The binder, an antibody Fv, covers a mixed surface on an RNA-binding S4 domain-containing protein from Micrococcales. That surface takes in a helix with hydrophobic and acidic side chains, the neighbouring loops and strands, and the N-terminal tail.

The target sequence is: MSNDASSPHLSIRDDMIRLGQLLKLASLAEDGVEAKALIDNGLVRVNGEIEERRGRQVHPGDTVSVNGVTLRIVRG

The starting design is: VH: EVQLVQSGAEVKKPGASVKVSCKASGYIFTFFSMHWVRQAPGQGLEWIGGINARIGWTIYRRKFQGRVTMTADTSTSTVYMELSSLRSEDTAVYYCARFGLQALAYWGQGTLVTVSS VL: DVQVTQSPSSLSASVGDRVTITCRSSQSLLESKGLSFLSWYLHKPGKAPQLLIYEVSNRASGVPDRFSGSGSGTDFTLTISSLQPEDFATYYCMQLHDNILTFGQGTKVEIK

The two are predicted to dock like this:
């Protein structure tokens, strides 16, 4: 019997973080240029939908998927 | 053109380990996760786990936890899967597959691993 | 754990037949926006699996129009509208949920 897979969580200190900063915070992008490239290539989803804006506001309870990994955002 | 080229067939004894490689080309290696899937004779496809090539995060199916290790080498665009404490039921064709479109869009040619006394 | 069951396990059909394969998950796998990450694969002996359908209903590049997918919640269907000689193979669905990939047990489509 398999355990529930532990979904990775990303803790944020505030009620919101912008997507481009989130990608850098999670080390999923080296810098803003790479963050933009990920978003422009359709590789980033928020709550399951492709997101095209670096400035998308992300809140605790949202999910962000990047490079095949889905993170749940939580308040730290 | 996306290509995934795997290392050649292996024959191992029970209790040994095997390490299969998957060399990727034709895309930005760090932008995608790589997954491993196997098919034992007469069986269906079975997911083993995946690795995010950027940061090395791994997710393993629970039945393989403790026996499998996946690593990525960005300098060679190569992913490795090592399976230890081999048993005869680990005899299978092992595939690497690149994650994309919330699915497994591109597959390697497969590597036969045979475990026998 | 999510279990994924395909039906039927095998079927016999003739060229030109309409073939329907179902995939059922033990629980609803909708993401927060009602999306399902369900894909379909074709697999022939000696060859790597081939992606046919992703996100329930989208055909992968190069996949003929005769292949279509539908469904929601726990129940999903792959339809081949007019079976061709190259379509005799084993078909798998796969679900992605919480970073875990789960394949159905497979449906073998054989020539009658």
């Amino acid at each position: 019997m398999s355990n529930d897979a532990s979904s990775p969580h990303l803790s944020i200190r505030d009620d919101m973080i912008r997507l481009g900063q989130l990608l850098k915070l999670a080390s999923l992008a080296e810098d803003g240029v790479e963050a933009k490239a990920l978003i422009d290539n359709g590789l980033v989803r928020v709550n399951g939908e492709i997101e095209e804006r670096r400035g998308r506001q992300v809140h605790p309870g949202d999910t962000v998927s990047v490079n095949g990994v889905t993170l749940r955002i939580v308040r730290g | 053109e996306v290509q995934l080229v795997q290392s050649g067939a292996e024959v191992k004894k029970p209790g040994a380990s095997v390490k299969v490689s998957c060399k990727a080309s034709g895309y930005i290696f760090t932008f995608f996760s790589m997954h491993w899937v196997r098919q034992a004779p007469g069986q269906g496809l079975e997911w083993i786990g995946g690795i995010n090539a950027r940061i090395g995060w791994t997710i393993y199916r629970r039945k393989f936890q403790g026996r499998v290790t996946m690593t990525a080498d960005t300098s060679t665009s190569t992913v490795y899967m090592e399976l230890s404490s081999l048993r005869s039921e680990d005899t299978a064709v092992y595939y690497c597959a690149r994650f994309g479109l919330q699915a497994l869009a591109y597959w390697g040619q497969g590597t036969l691993v045979t475990v026998s006394s | 754990d999510v279990q994924v069951t395909q039906s039927p396990s095998s079927l016999s059909a003739s060229v030109g037949d309409r073939v329907t394969i179902t995939c059922r998950s033990s629980q609803s796998l909708l993401e927060s926006k009602g999306l399902s990450f369900l894909s379909w694969y074709l697999h022939k002996p000696g060859k790597a699996p081939q992606l046919l359908i992703y996100e329930v209903s989208n055909r992968a590049s190069g996949v003929p129009d005769r292949f279509s997918g539908s469904g929601s919640g726990t129940d999903f269907t792959l339809t081949i509208s007019s079976l061709q000689p190259e379509d005799f193979a084993t078909y798998y669905c796969m679900q992605l949920h919480d970073n875990i990939l789960t394949f159905g047990q497979g449906t073998k489509v054989e020539i009658k």

All structures and binding effects here are model predictions, not experimental findings. Binder residues carry H: or L: for the heavy or light chain, target residues have no prefix, and numbering is sequential along each chain. Each variant is built on the best design so far, the template, and compared with it.

## L:L35N in CDR-L1

How does L:L35N alter the way the binder recognises the target? Predicted recognition is essentially unchanged. L:Leu35 rests against Gly48 and Glu49, whereas the asparagine forms a hydrogen bond to the backbone of Gly48. A polar contact seems to make up for the lost packing, and the template stays as it is.

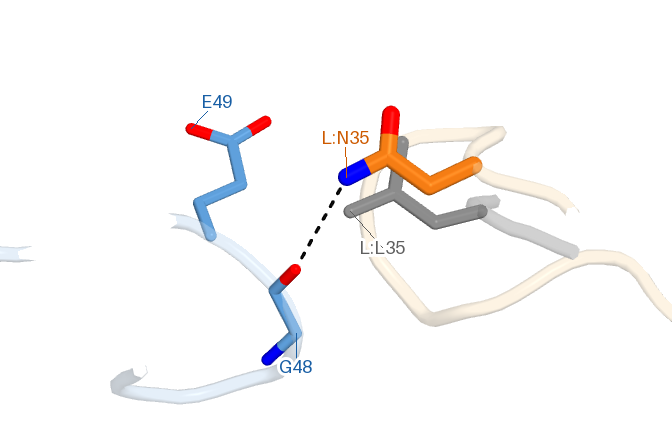
L:L35N is shown beside Gly48 and Glu49, with the old side chain in gray, the new one in orange and the target's residues in blue. Throughout, dashed lines are the polar contacts of just the one model drawn; the text goes by what most predictions agree on, which may be fewer bonds.

## H:Q102W in CDR-H3

What does H:Q102W do to binding? It weakens predicted binding. H:Gln102 lies against Arg45 on a target strand, and with tryptophan there the binder cannot be placed reliably. The rigid double ring may be too bulky for a spot that accommodates a flexible, polar side chain.

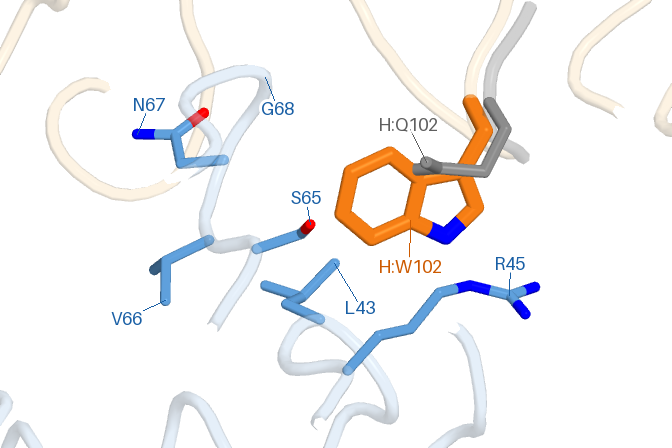
H:Q102W is shown near Leu43, Arg45 and Ser65 to Gly68.

## L:N99K in CDR-L3

Should we expect the L:N99K variant to keep, gain or lose binding? It is expected to lose a great deal. L:Asn99 touches Thr70 and hydrogen bonds to its backbone, while the variant yields no trustworthy complex. Backbone bonds demand precise geometry, which a short amide probably supplies and a long, charged lysine does not.

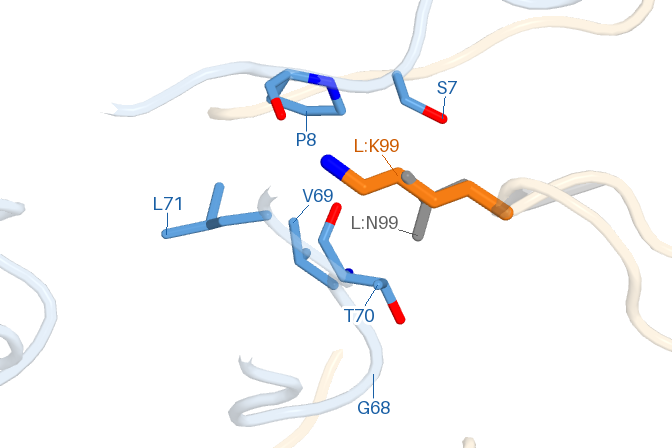
L:N99K is laid onto the earlier design's pose, near Ser7, Pro8 and Gly68 to Leu71.

## H:T30I with H:F31K

We need a binder at least as good as the template, so does H:T30I with H:F31K clear that bar? No, it is predicted to fall far short. H:Thr30 bonds to Asn67 through its backbone, and H:Phe31 covers Glu34, Ala37, Leu38 and Leu43. The variant's position on the target is uncertain. Putting a charge on this largely hydrophobic patch is a plausible cause, but the two replacements cannot be separated.

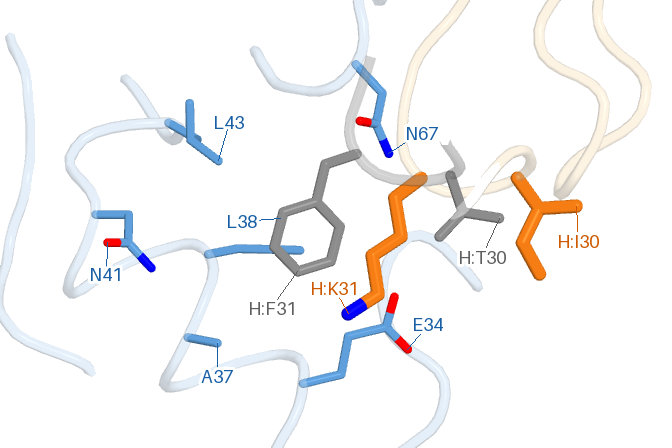
H:T30I and H:F31K are shown with Glu34, Ala37, Leu38, Leu43 and Asn67.

## H:R54Y in CDR-H2

How does H:R54Y alter recognition? Modelled recognition worsens sharply. H:Arg54 forms salt bridges with Glu30 in a loop and Glu34 on the helix, and no dependable binding mode emerges with tyrosine. A neutral ring cannot form those bridges, which suggests that this acidic corner needs a positive partner.

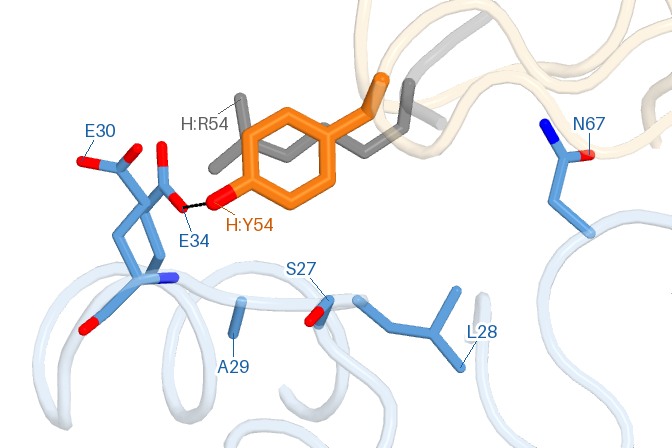
H:R54Y is shown near Ser27 to Glu30, Glu34 and Asn67.

## H:F31S with H:W57Y

What do H:F31S and H:W57Y together do to binding? They greatly weaken it in the model. H:Phe31 covers the helix patch and H:Trp57 lies against Pro8, Val69 and Leu71, but the variant's contacts cannot be assigned with confidence. Both replacements shrink a large side chain, so lost packing at either site could be responsible.

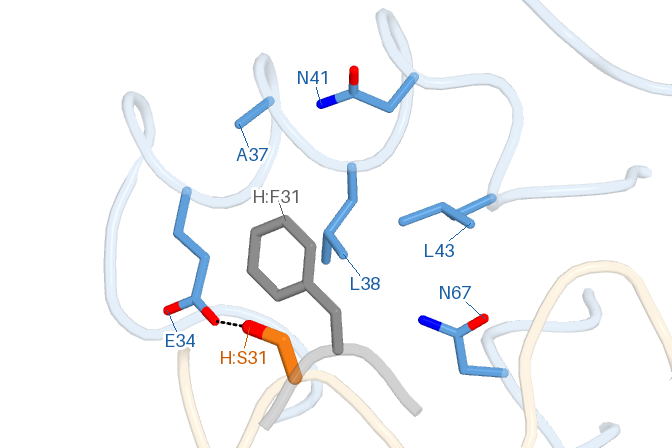
H:F31S is shown with Glu34, Ala37, Leu38, Asn41 and Leu43.

## H:F31W in CDR-H1

Is the H:F31W variant expected to keep, gain or lose binding? It is expected to gain a great deal, and it becomes the template. Like phenylalanine, tryptophan covers Ala37, Leu38 and Leu43, but it also reaches Asn41 and turns the contact with Glu34 into a hydrogen bond. An indole offers a broad face and an NH donor, which appears to suit a hydrophobic patch with an acidic rim.

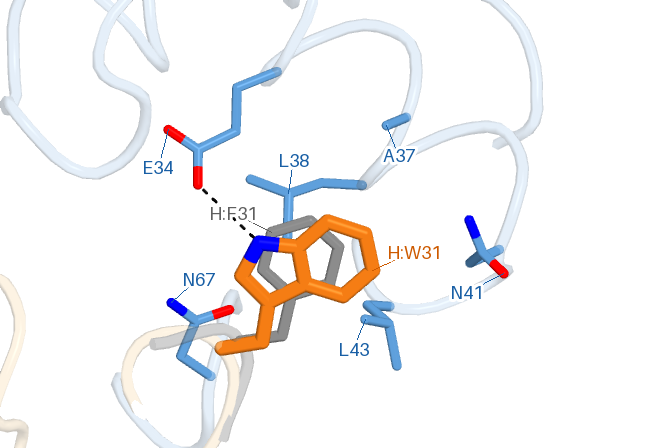
H:F31W is shown with Glu34, Ala37, Leu38, Asn41 and Leu43.

## H:F32S in CDR-H1

Does H:F32S clear the bar set by the new template? No, the prediction puts it far below. H:Phe32 leans on Leu43, and with serine the model finds no convincing fit. Such a small, polar side chain probably gives up that hydrophobic contact and may leave the binder's own loop less well supported.

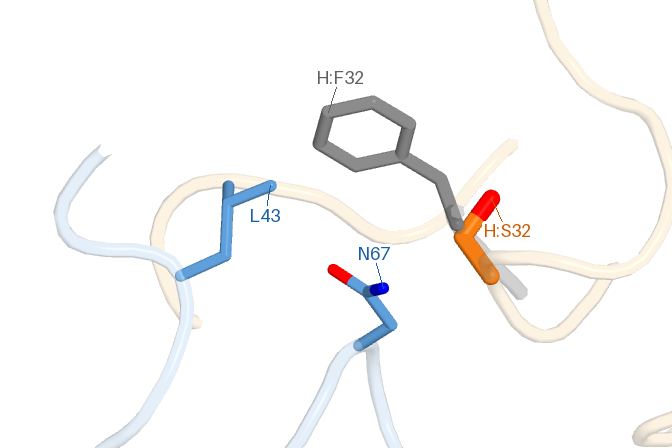
H:F32S is shown beside Leu43 and Asn67.

## H:R54G in CDR-H2

How does H:R54G change the way the target is recognised? Predicted recognition becomes much worse. In this template H:Arg54 pairs with Glu34, whereas the glycine variant has no reliable placement. Glycine may loosen the loop, but its result echoes that of tyrosine, pointing to the missing charge as the shared cause.

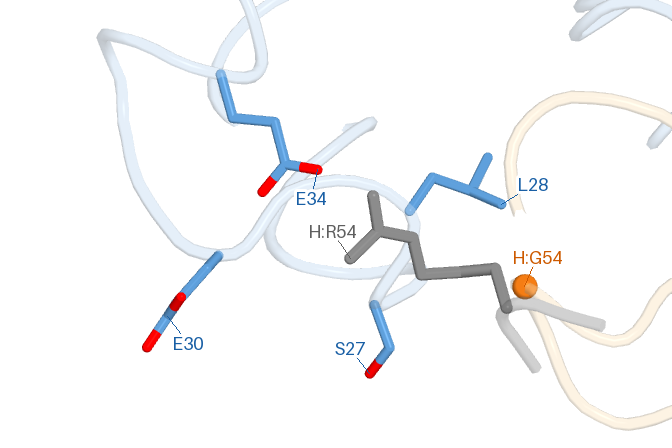
H:R54G is shown with Ser27, Leu28, Glu30 and Glu34.

## H:R54K in CDR-H2

What does H:R54K do to binding? It strengthens predicted binding and is carried forward. Where the template's arginine bridges only to Glu34, lysine pairs with both Glu30 and Glu34 and also lies against Leu28. The charge is preserved, and the slimmer side chain apparently fits this corner better.

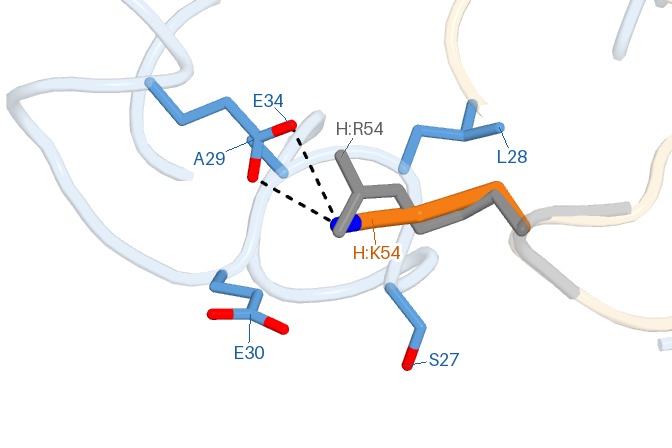
H:R54K is shown near Ser27 to Glu30 and Glu34.

## H:F32Y in CDR-H1

Would you expect the H:F32Y variant to keep, gain or lose binding? The model suggests it keeps about the same binding, so the template stands. H:Phe32 now touches Leu43 and Asn67, while tyrosine touches only Leu43. Set beside the serine result, this implies that a ring against Leu43 is what counts.

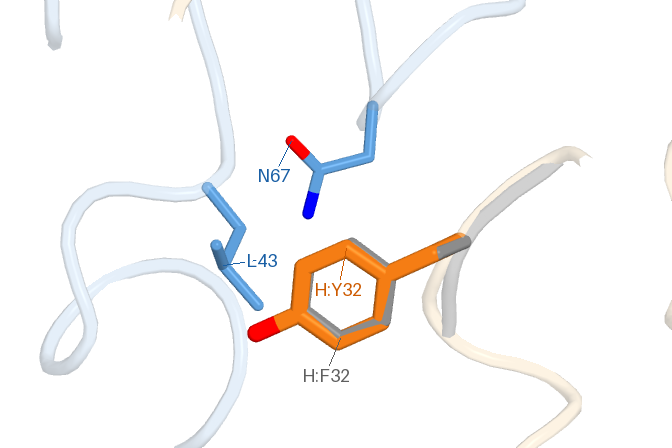
H:F32Y is shown beside Leu43 and Asn67.

## H:I55V with L:I100L

Is a variant with H:I55V and L:I100L at least as good as the template? No, it is predicted to fall short. H:Ile55 reaches Met1, Ser27 and Leu28, but valine retains only Ser27. L:Ile100 just grazes Ala5, and leucine makes no lasting contact. Meanwhile H:Trp57 exchanges Pro8 for Leu71. Reduced packing by the shorter valine is a reasonable explanation, although neither replacement is tested alone.

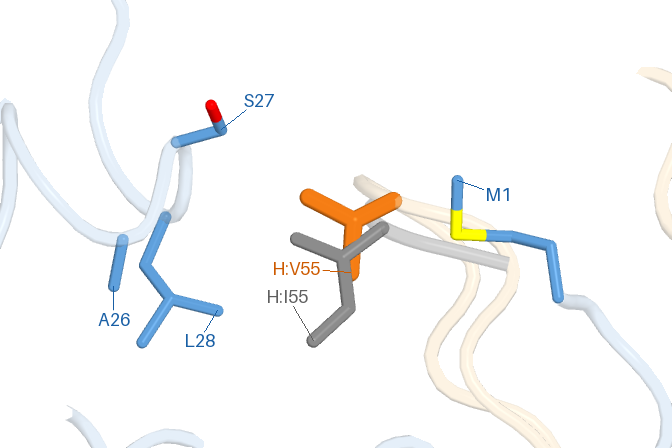
H:I55V is shown with Met1, Ala26, Ser27 and Leu28.

## H:W31Y with L:L35R

How do H:W31Y and L:L35R alter recognition? Computed recognition worsens greatly. In the template, H:Trp31 bonds to Glu34 and spreads over the helix patch, and L:Leu35 meets Gly48 and Glu49. The variant gives no credible arrangement to compare. Tyrosine may fail to reproduce the indole's coverage and bonding geometry, but the bulky, charged arginine could also contribute.

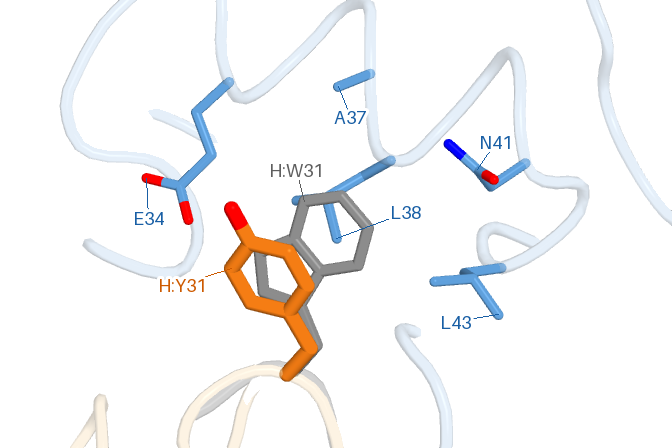
H:W31Y is laid onto the earlier design's pose, near Glu34, Ala37, Leu38, Asn41 and Leu43.

## H:N52D in CDR-H2

What does H:N52D do to binding? Nothing notable; predicted binding holds steady and the template is retained. Asparagine and aspartate both sit against Val69 on a target strand. They are almost the same shape, so this contact seems to tolerate a charge when the size stays the same.

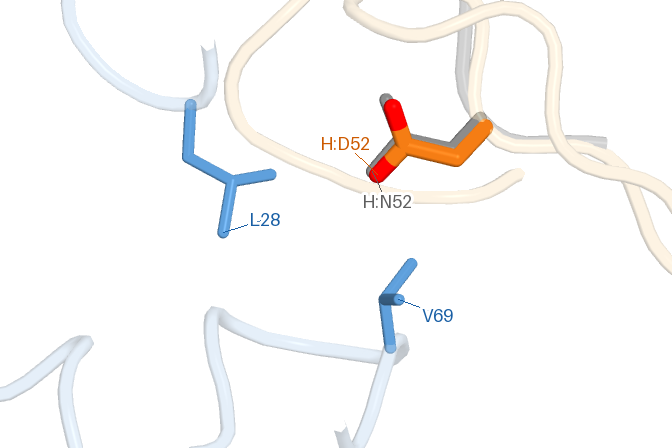
H:N52D is shown beside Leu28 and Val69.

## L:S32L in CDR-L1

Is the L:S32L variant likely to keep, gain or lose binding? It is predicted to keep it, without displacing the template. L:Ser32 touches Asn47, whereas leucine finds no consistent partner. L:Lys33 also leaves Glu49 and L:Leu35 leaves Gly48, while H:Arg62 meets Met1 and L:Asp98 gains a backbone hydrogen bond to Ser7. Either these changes balance, or the CDR-L1 contacts contribute little.

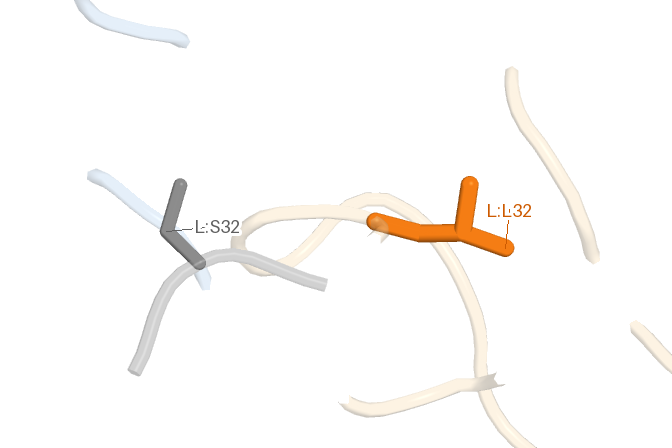
L:S32L is shown with the old binder laid onto the new pose and no target residue close enough to draw.

## H:T58Y in CDR-H2

If we need to match the template, does H:T58Y clear the bar? No, its modelled binding falls short. H:Thr58 has no regular partner on the target, whereas tyrosine reaches Asn3 in the tail, and L:Asp98 gains a hydrogen bond to Ser7. These added contacts do not explain the decline.

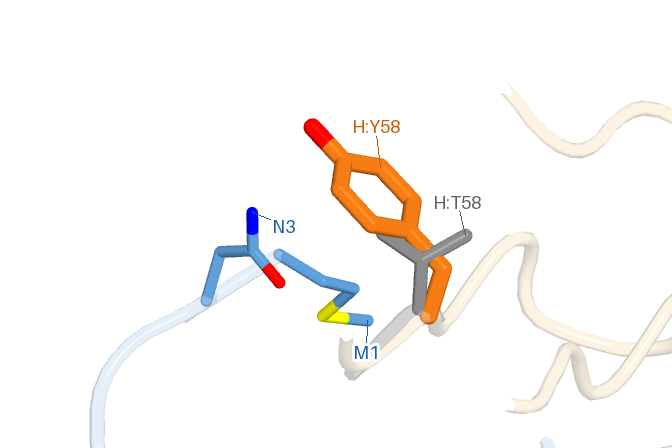
H:T58Y is shown beside Met1 and Asn3.

## H:N52L with L:K33L

How do H:N52L and L:K33L alter the way the binder recognises the target? Predicted recognition improves, and both enter the template. H:Leu52 keeps the asparagine's contact with Val69, plausibly as a better hydrophobic match. L:Lys33 lies against Glu49, whereas L:Leu33 makes a backbone hydrogen bond to Thr63. L:Ser32 leaves Asn47, L:Leu35 leaves Gly48 and Glu49, and L:Asp98 gains a bond to Ser7. The light-chain loop appears to settle differently, and the gain cannot be assigned to either replacement alone.

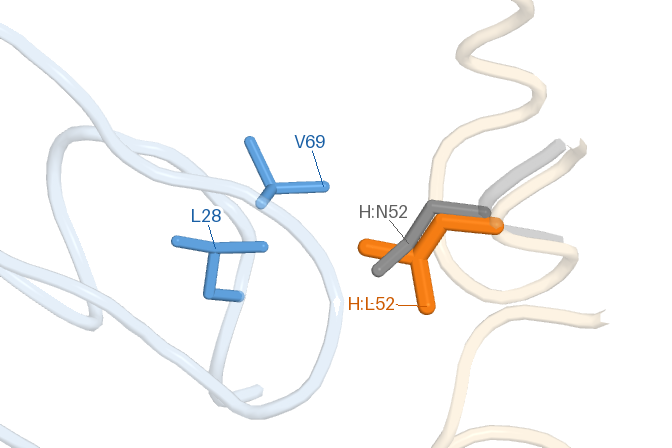
H:N52L is shown beside Leu28 and Val69.

## What this target wants

The best design overall combines H:F31W, H:N52L, H:R54K and L:K33L. It is predicted to bind far better than the starting design, and its interface is modelled with confidence.

Its sequence is: VH: EVQLVQSGAEVKKPGASVKVSCKASGYIFTWFSMHWVRQAPGQGLEWIGGILAKIGWTIYRRKFQGRVTMTADTSTSTVYMELSSLRSEDTAVYYCARFGLQALAYWGQGTLVTVSS VL: DVQVTQSPSSLSASVGDRVTITCRSSQSLLESLGLSFLSWYLHKPGKAPQLLIYEVSNRASGVPDRFSGSGSGTDFTLTISSLQPEDFATYYCMQLHDNILTFGQGTKVEIK

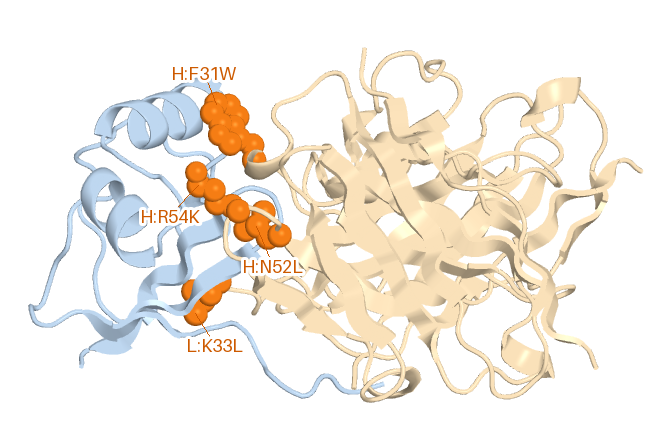
The whole final complex is shown with the target in pale blue, the binder in pale orange and the side chains that differ from the start as orange spheres.

The predictions favour aromatic cover for the helix patch and a positive charge beside it. H:Trp31 spreads over Ala37, Leu38, Asn41 and Leu43 while bonding to Glu34, and either phenylalanine or tyrosine at H:32 serves against Leu43. Facing Glu30 and Glu34, H:54 does best with lysine, followed by arginine.

Around Asn67 to Thr70, the favoured design combines backbone hydrogen bonds with packing. L:Asn99 holds the backbone of Thr70 with its short amide, and H:Ser33, which is never varied, pairs backbone to backbone with Asn67. H:Leu52 and H:Trp57 cover Val69, although H:52 also accepts asparagine or aspartate. Elsewhere the predictions support keeping H:Gln102 against Arg45 and, less certainly, H:Ile55 against Ser27 and Leu28. CDR-L1 looks more forgiving, since its contacts can shift at little predicted cost.

The predictions argue against removing the charge at H:54, stripping the ring from H:32, placing lysine at L:99, or adding large rings at H:58 or H:102. Smaller or charged residues at H:31 also look unfavourable, though that evidence comes largely from paired replacements. Above all, they favour rings on the hydrophobic patch, a cation at the acidic corner and a short hydrogen-bonding side chain at the strand backbone.